A methionine sits on one of the target's helices, offering a long, flexible, hydrophobic side chain to whatever comes near. The site around it mixes small residues, nonpolar patches and acidic groups. Our target is a carrier domain-containing protein from Pseudomonadota, possibly just one domain of it, and our binder is an 89-residue minibinder. Every structure and every change in binding here comes from a computational model that judges predicted interfaces; nothing is measured.

Here is the target: MTTLDHVKSLLGEVLQLGPRAETLTADTPLLGSLPEFDSMAVATVIAGLEDRFDIVIEDDDLSVEVFETVGSLCALVDDKLHEAA

And here is the starting binder: SRFIERHAAEQLAGAEREYGILAAIPARPSELQAKRKKVRRIFLAAWLLVYRAIQKAPELTGEEKERLIRKYKRIFAEAAERLVRELLN

Predicted complex (target, then binder):
Amino acid sequence: MTTLDHVKSLLGEVLQLGPRAETLTADTPLLGSLPEFDSMAVATVIAGLEDRFDIVIEDDDLSVEVFETVGSLCALVDDKLHEAA
Amino acid sequence: SRFIERHAAEQLAGAEREYGILAAIPARPSELQAKRKKVRRIFLAAWLLVYRAIQKAPELTGEEKERLIRKYKRIFAEAAERLVRELLN
Repeated sequence: MTTLDHVKSLLGEVLQLGPRAETLTADTPLLGSLPEFDSMAVATVIAGLEDRFDIVIEDDDLSVEVFETVGSLCALVDDKLHEAA
Repeated sequence: SRFIERHAAEQLAGAEREYGILAAIPARPSELQAKRKKVRRIFLAAWLLVYRAIQKAPELTGEEKERLIRKYKRIFAEAAERLVRELLN
């Protein structure tokens, strides 16, 4: 599975999207656009990304730009995977 | 603005409510650092939601946005650290 596939799956689980998870794309807006993407959901998604990808995300890595879209979240994951290698 | 102030209050109250739920769950000593990290992330996320709303507010000048950003970044950061310290008690 690609980074995008894993991130979509995690978002679908945390946000309880059901079939709507299949409609997510890299361009799908997140922060401030989806009411389900609240402060608890953000914290849960970040912990889920760390677990699924076996990466460490620091608070300094987190910004409004990272949460702009599904794609920007994937870019963070890819950046962290590159650092771990 | 009155909308931003109300939104910020709602986000802060929400984060504090989530803290209360987490704080009520017993944690082993080995789990305390993870619990603190989760609390900080909840408040960071709540702050980012407020920050986004300030950025997008068409009625605010750049100077007004800067003042609100400084104000609420401090409020959320101080709340997070106060409540993290309370987890030790």

That methionine is the target's Met40, and the binder meets it with Glu18 from its first helix and Ile42 from its second. Along the second helix, Lys37 and Arg41 pair with acidic target residues, Ala45 lies against the target's Ser39 and Val42, and Leu48 covers its Ser63, Val64 and Phe67. Each round starts from the best design so far, which we call the parent sequence.

We begin with E18H, a replacement predicted to be beneficial. Histidine rests on the target's Met40 just as glutamate does, and perhaps a mostly uncharged ring suits that neighbor better. Farther away, the binder's Arg52 leaves the target's Glu68 to settle against its Leu31 and Gly32, hydrogen bonding to the Leu31 backbone. We carry His18 forward.

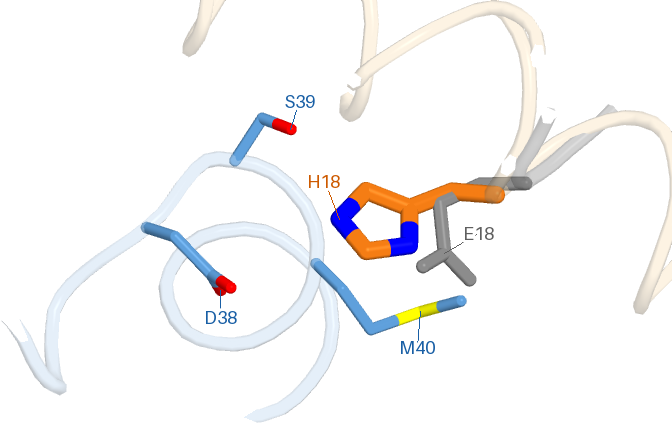
Here is E18H, old side chain in gray and new in orange, with the target's Asp38, Ser39 and Met40 in blue. The close-ups each come from a single predicted structure, whose polar contacts are dashed; a bond that most other predictions lack is treated as absent in the text.

Round two combines R41E, A45S, L49Y and Q55H, and the result is far less likely to bind, by the model. In the parent sequence, Arg41 forms salt bridges with the target's Glu50 and Asp59, while Ala45, Leu49 and, faintly, Gln55 also touch the target. The variant cannot be placed reliably, so we have no new contacts to read and cannot single out a cause.

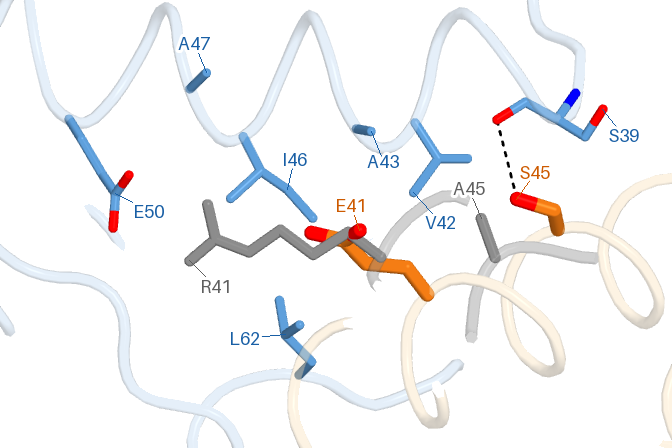
R41E and A45S appear with the target's Ser39, Val42, Ile46 and Glu50.

Next come R41K and R52S, together predicted to be deleterious. Lysine keeps the links to the target's Asp59 and Ile57 backbone but loses Glu50. Serine touches the target's Val64 and gives up arginine's hold on the Leu31 loop. Either loss of reach could matter, and both arginines stay.

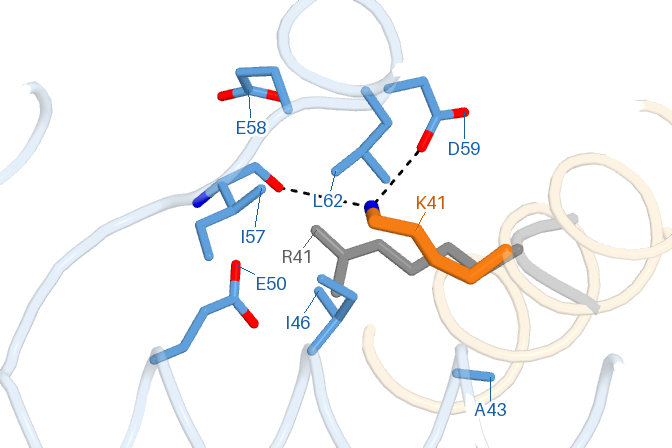
R41K is shown among the target's Ile46, Glu50, Ile57 and Asp59.

With L22V, R36A, K38F and L44K, the binder is more likely to bind, by the model. Where Lys38 meets only the target's Ala43, Phe38 spreads across Met40, Ala43 and Thr44. Lys44 keeps leucine's contact with the target's Leu62 and hydrogen bonds to its Asp59 backbone. Position 22 still touches the methionine, and position 36 has no lasting contact either way. Broader nonpolar coverage is a plausible explanation, though this round cannot divide the credit. All four replacements enter the parent sequence.

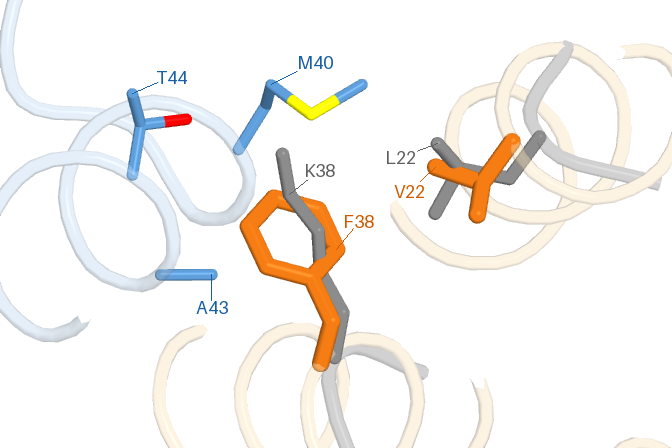
K38F and L22V are drawn beside the target's Met40, Ala43 and Thr44.

Now take I21L, R40K, R41E and I42L, a set predicted to be neutral. Positions 21 and 40 slip out of contact, while Leu42 adds the target's Ser39. Glu41 trades a salt bridge for a like charge near the target's Glu50. Its neighbors may compensate, since Lys37 now bonds to the target's Ile57 backbone and Lys44 pairs with its Asp59. We keep none of these replacements.

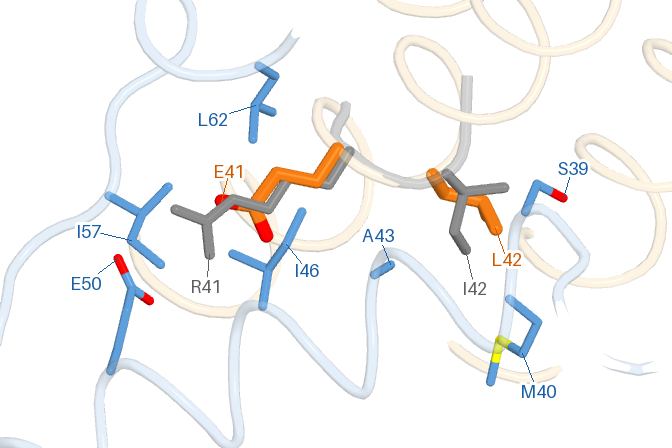
This view shows R41E and I42L with the target's Ser39, Met40, Ile46 and Glu50.

In round six, A15H and A45N are predicted to be strongly deleterious. The binder's Ala15 only grazes the target's Ser39, whereas Ala45 sits directly against Ser39 and Val42. No dependable complex emerges for the variant. We might suspect that asparagine crowds a snug spot, but the histidine could contribute too.

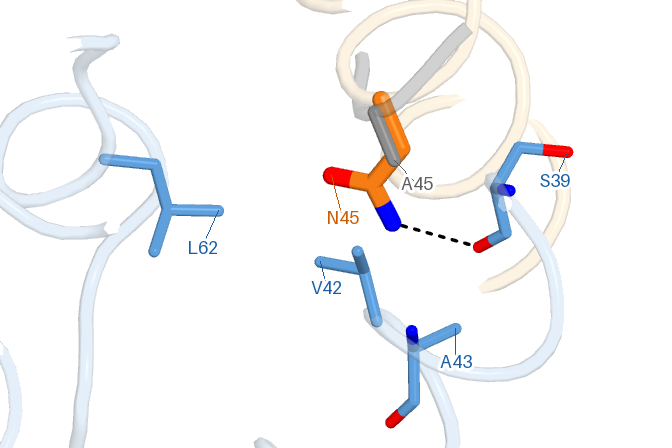
A45N is seen with the target's Ser39, Val42, Ala43 and Leu62.

What about F38I alone? By the model, that design is less likely to bind. The phenylalanine ring spans the target's Met40, Ala43 and Thr44, but isoleucine scarcely reaches Ala43, and the binder's Arg52 also loses the target's Gly32. Being hydrophobic is apparently not enough here without the breadth of the ring. Phe38 stays.

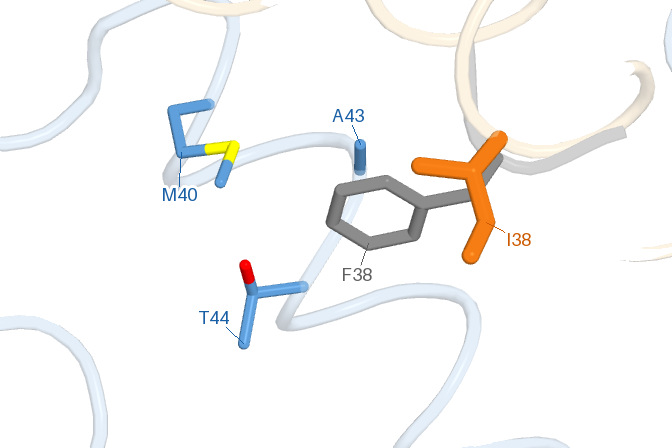
F38I is pictured against the target's Met40, Ala43 and Thr44.

Round eight, R41V, comes out neutral in the prediction. Valine keeps arginine's contacts with the target's Ala43 and Ile46 and adds Leu62, but forfeits the Glu50 salt bridge and the Ile57 backbone bond. The binder's Lys37 takes over that backbone, and Phe38 extends to the target's Ala47, which may balance the loss. The parent sequence stands.

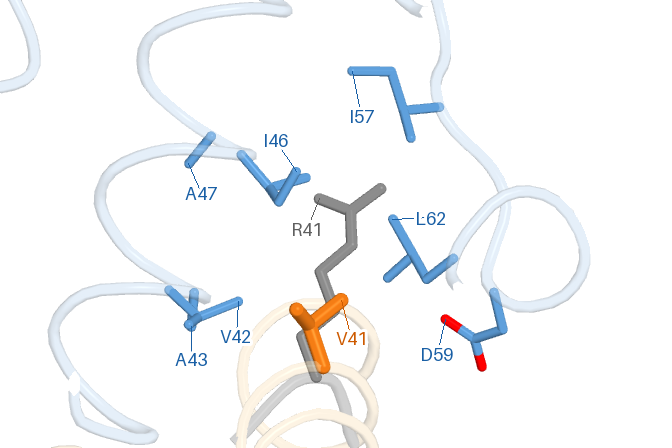
Around R41V we see the target's Ala43, Ile46, Ile57 and Leu62.

Then we have Y51F, which leaves the design about as likely to bind, by the model. Either ring leans on the target's Val64, suggesting that the hydroxyl adds little. We retain tyrosine.

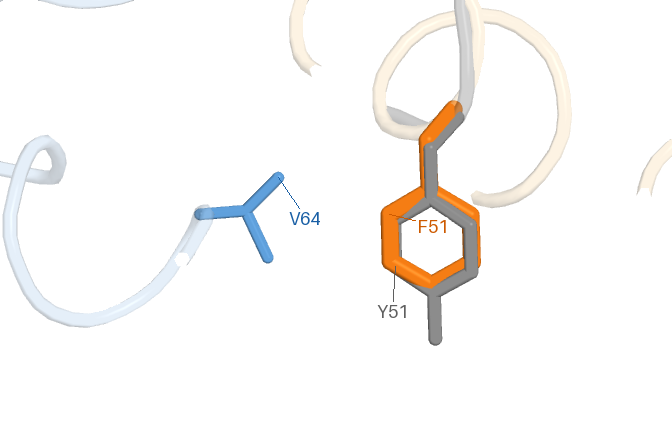
Y51F is shown next to the target's Val64.

Round ten pairs A46L with L49K, and the predicted effect is severely deleterious. Beforehand, Ala46 just brushes the target's Ser39 and Leu49 rests on its Leu31; afterward, the model has no trustworthy arrangement of the two proteins. Added bulk at 46 or a charge at 49 could be responsible, and both are set aside.

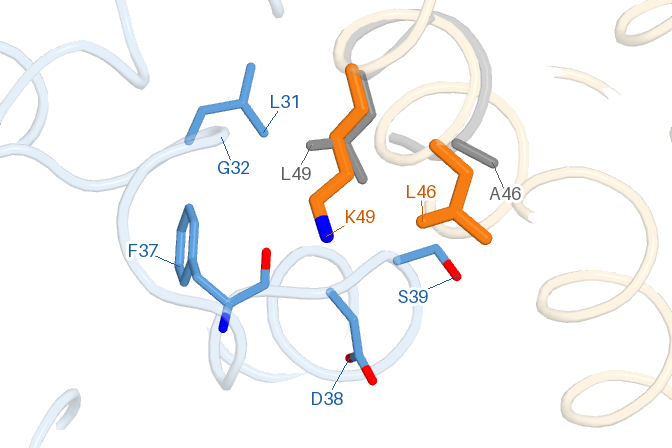
L49K and A46L are laid onto the parent's pose, near the target's Leu31, Asp38 and Ser39.

Together, H7F, H18N, F38V and L49A make the design less likely to bind, by the model. Position 7 stays out of steady contact, and Asn18 keeps the target's Met40 while adding a hydrogen bond to its Ser39. But Val38 has only a glancing contact with the target's Ala43, and Ala49 hardly reaches its Leu31. Given round seven, the missing ring is a reasonable suspect. Nothing carries forward.

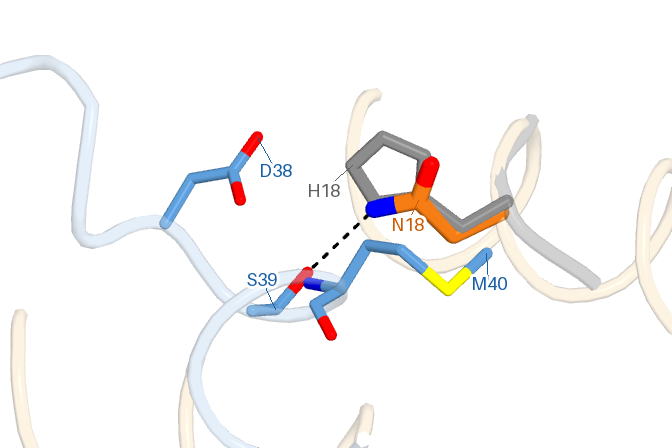
H18N appears beside the target's Asp38, Ser39 and Met40.

Round twelve joins F38I and Y51F, a combination predicted to be deleterious. Phe51 holds on to the target's Val64, while Ile38 again leaves its Met40 and Thr44 behind. Having seen each replacement separately, we can infer that the cost lies at position 38.

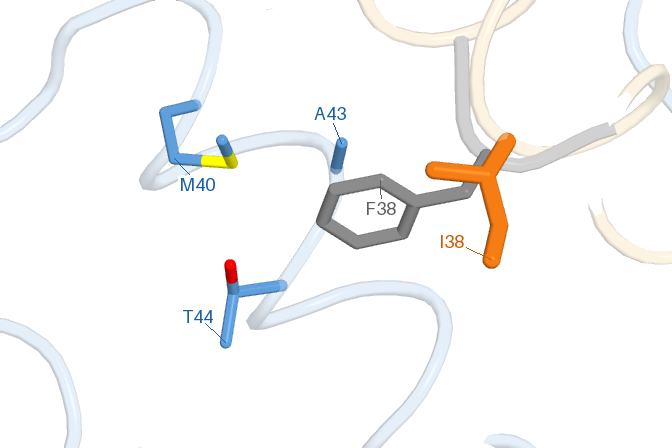
The close-up shows F38I with the target's Met40, Ala43 and Thr44.

For L49I, the prediction is neutral. Isoleucine preserves leucine's contact with the target's Leu31 and also touches its Asp38, to no evident advantage. The parent sequence keeps leucine.

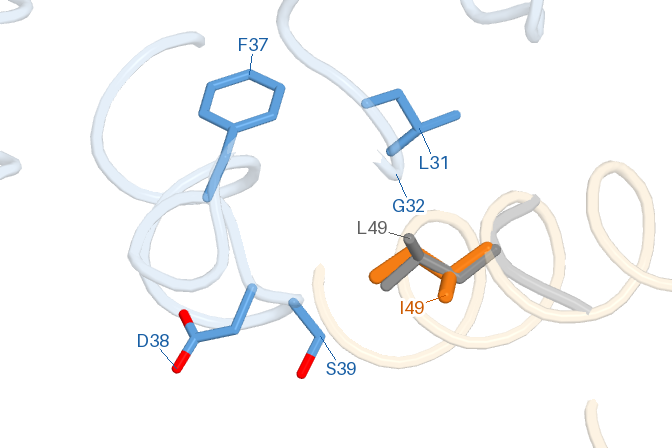
L49I is drawn with the target's Leu31, Gly32, Phe37 and Asp38.

At the same position, L49W is predicted to be deleterious. Tryptophan reaches beyond the target's Leu31 to Phe37, Val42 and Phe67. Meanwhile, the binder's Arg52 shifts onto the target's Val64, losing Gly32 and the Leu31 backbone bond. The large ring may win its contacts at the expense of its neighbor a helical turn away, and we leave it behind.

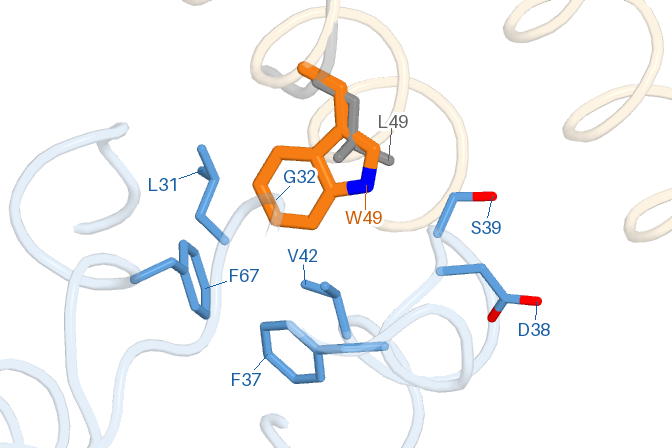
L49W is shown amid the target's Leu31, Phe37, Val42 and Phe67.

Round fifteen brings V22L and K44H, and by the model binding is about as likely as before. Leu22 touches the target's Met40 more lightly than valine does. His44 stays on the target's Leu62 and moves its backbone hydrogen bond there from Asp59, while the binder's Leu48 loses that leucine. Val22 and Lys44 remain.

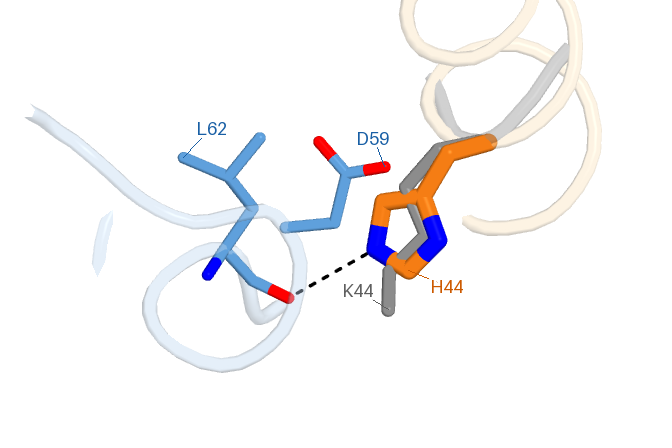
Here is K44H with the target's Asp59 and Leu62.

Now consider H18G with L49S, a pair predicted to be beneficial. Both positions largely withdraw from their target partners, Met40 and Leu31 respectively. Elsewhere, Ile42 gains the target's Ser39, Lys44 forms a salt bridge with its Asp59, and Arg52 adds its Val64. The local contacts do not explain the gain, although smaller residues might let the rest of the binder settle better. Both replacements join the parent sequence.

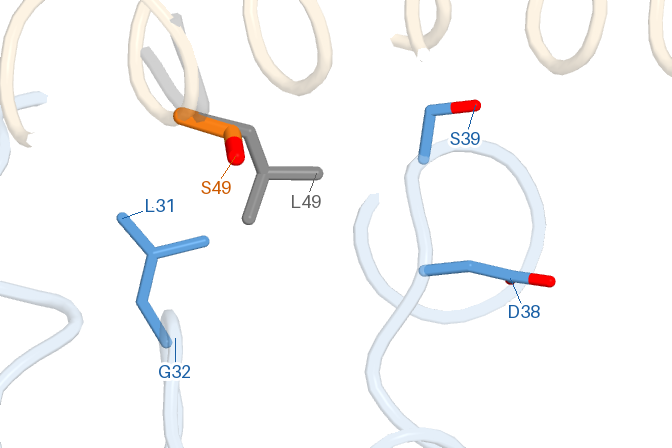
L49S is pictured near the target's Leu31, Gly32, Asp38 and Ser39.

R41H and Y51V follow, with a neutral predicted effect. His41 touches the target's Ala43 and Leu62 but lacks arginine's links to Ile46, Glu50 and Ile57. Once again the binder's Lys37 picks up the Ile57 backbone, possibly cushioning the change, and Val51 still reaches the target's Val64. Neither replacement is kept.

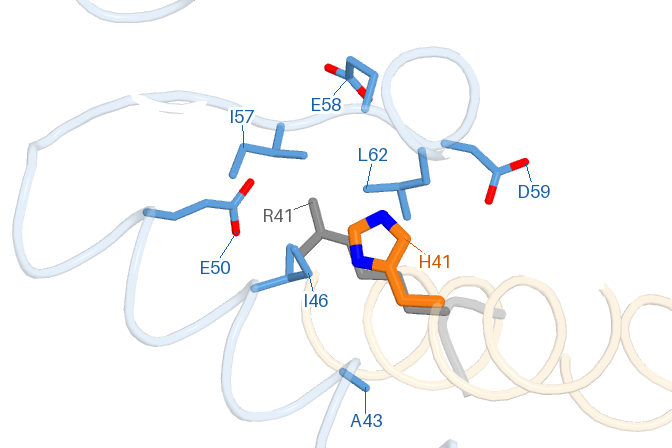
R41H is seen among the target's Ala43, Glu50, Ile57 and Leu62.

In round eighteen, A45S makes the design far less likely to bind, by the model. Alanine's methyl group nestles against the target's Ser39 and Val42, and with serine there is no reliably modelled complex. Presumably the hydroxyl lacks room or a hydrogen-bond partner. This replacement could also account for round two, although the parent sequence differs there. Ala45 stays.

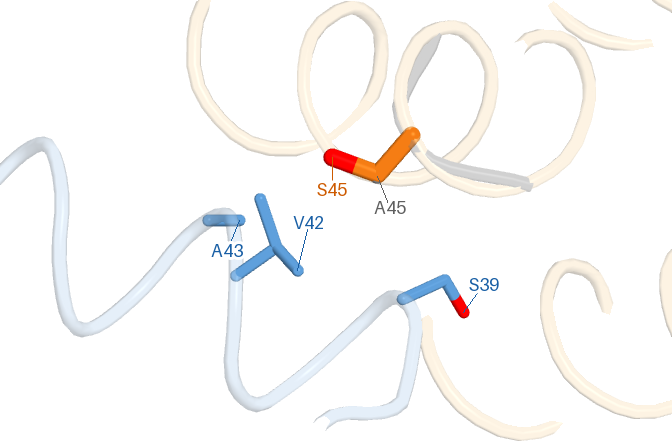
A45S is overlaid on the parent's pose, with the target's Ser39, Val42 and Ala43.

So the best of the series is the design from round sixteen, which differs from the start by E18G, L22V, R36A, K38F, L44K and L49S. Its interface is confidently predicted, and by the model it is far more likely to bind than the starting binder.

Its sequence is: SRFIERHAAEQLAGAERGYGIVAAIPARPSELQAKAKFVRRIFKAAWLSVYRAIQKAPELTGEEKERLIRKYKRIFAEAAERLVRELLN

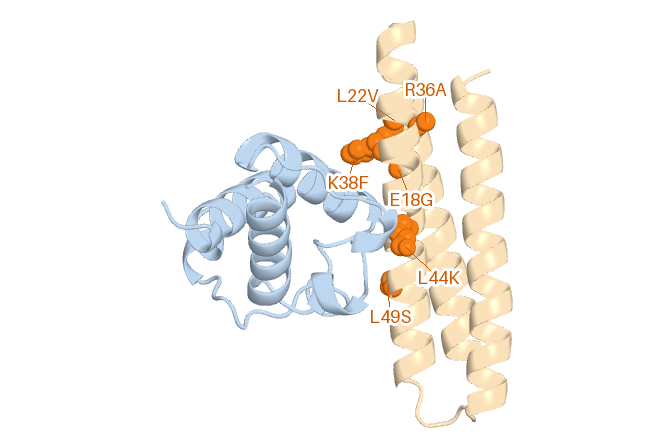
The whole final complex has the target in pale blue and the binder in pale orange, with orange spheres for side chains that differ from the start.

What, then, does this target want? The predictions favor a binder helix with alanine at 45, close against the target's Ser39 and Val42, and a broad aromatic ring at 38, across its Met40, Ala43, Thr44 and Ala47. Nonpolar Val22 and Ile42 help cover the methionine, and Leu48, which is never varied, lies along the target's Leu62, Ser63, Val64 and Phe67. Long basic side chains complete the interface, with Lys44 at the target's Asp59 and Arg52 at its Leu31 backbone, though neither is tested alone.

There is more freedom at binder position 41, where arginine pairs with the target's Glu50 but valine does about as well, and at 51, where tyrosine, phenylalanine and valine all reach the target's Val64. Small residues at 18 and 49 are favored as a pair. What the predictions discourage is a smaller, branched residue at 38, tryptophan at 49 and, above all, even a small polar side chain in place of Ala45.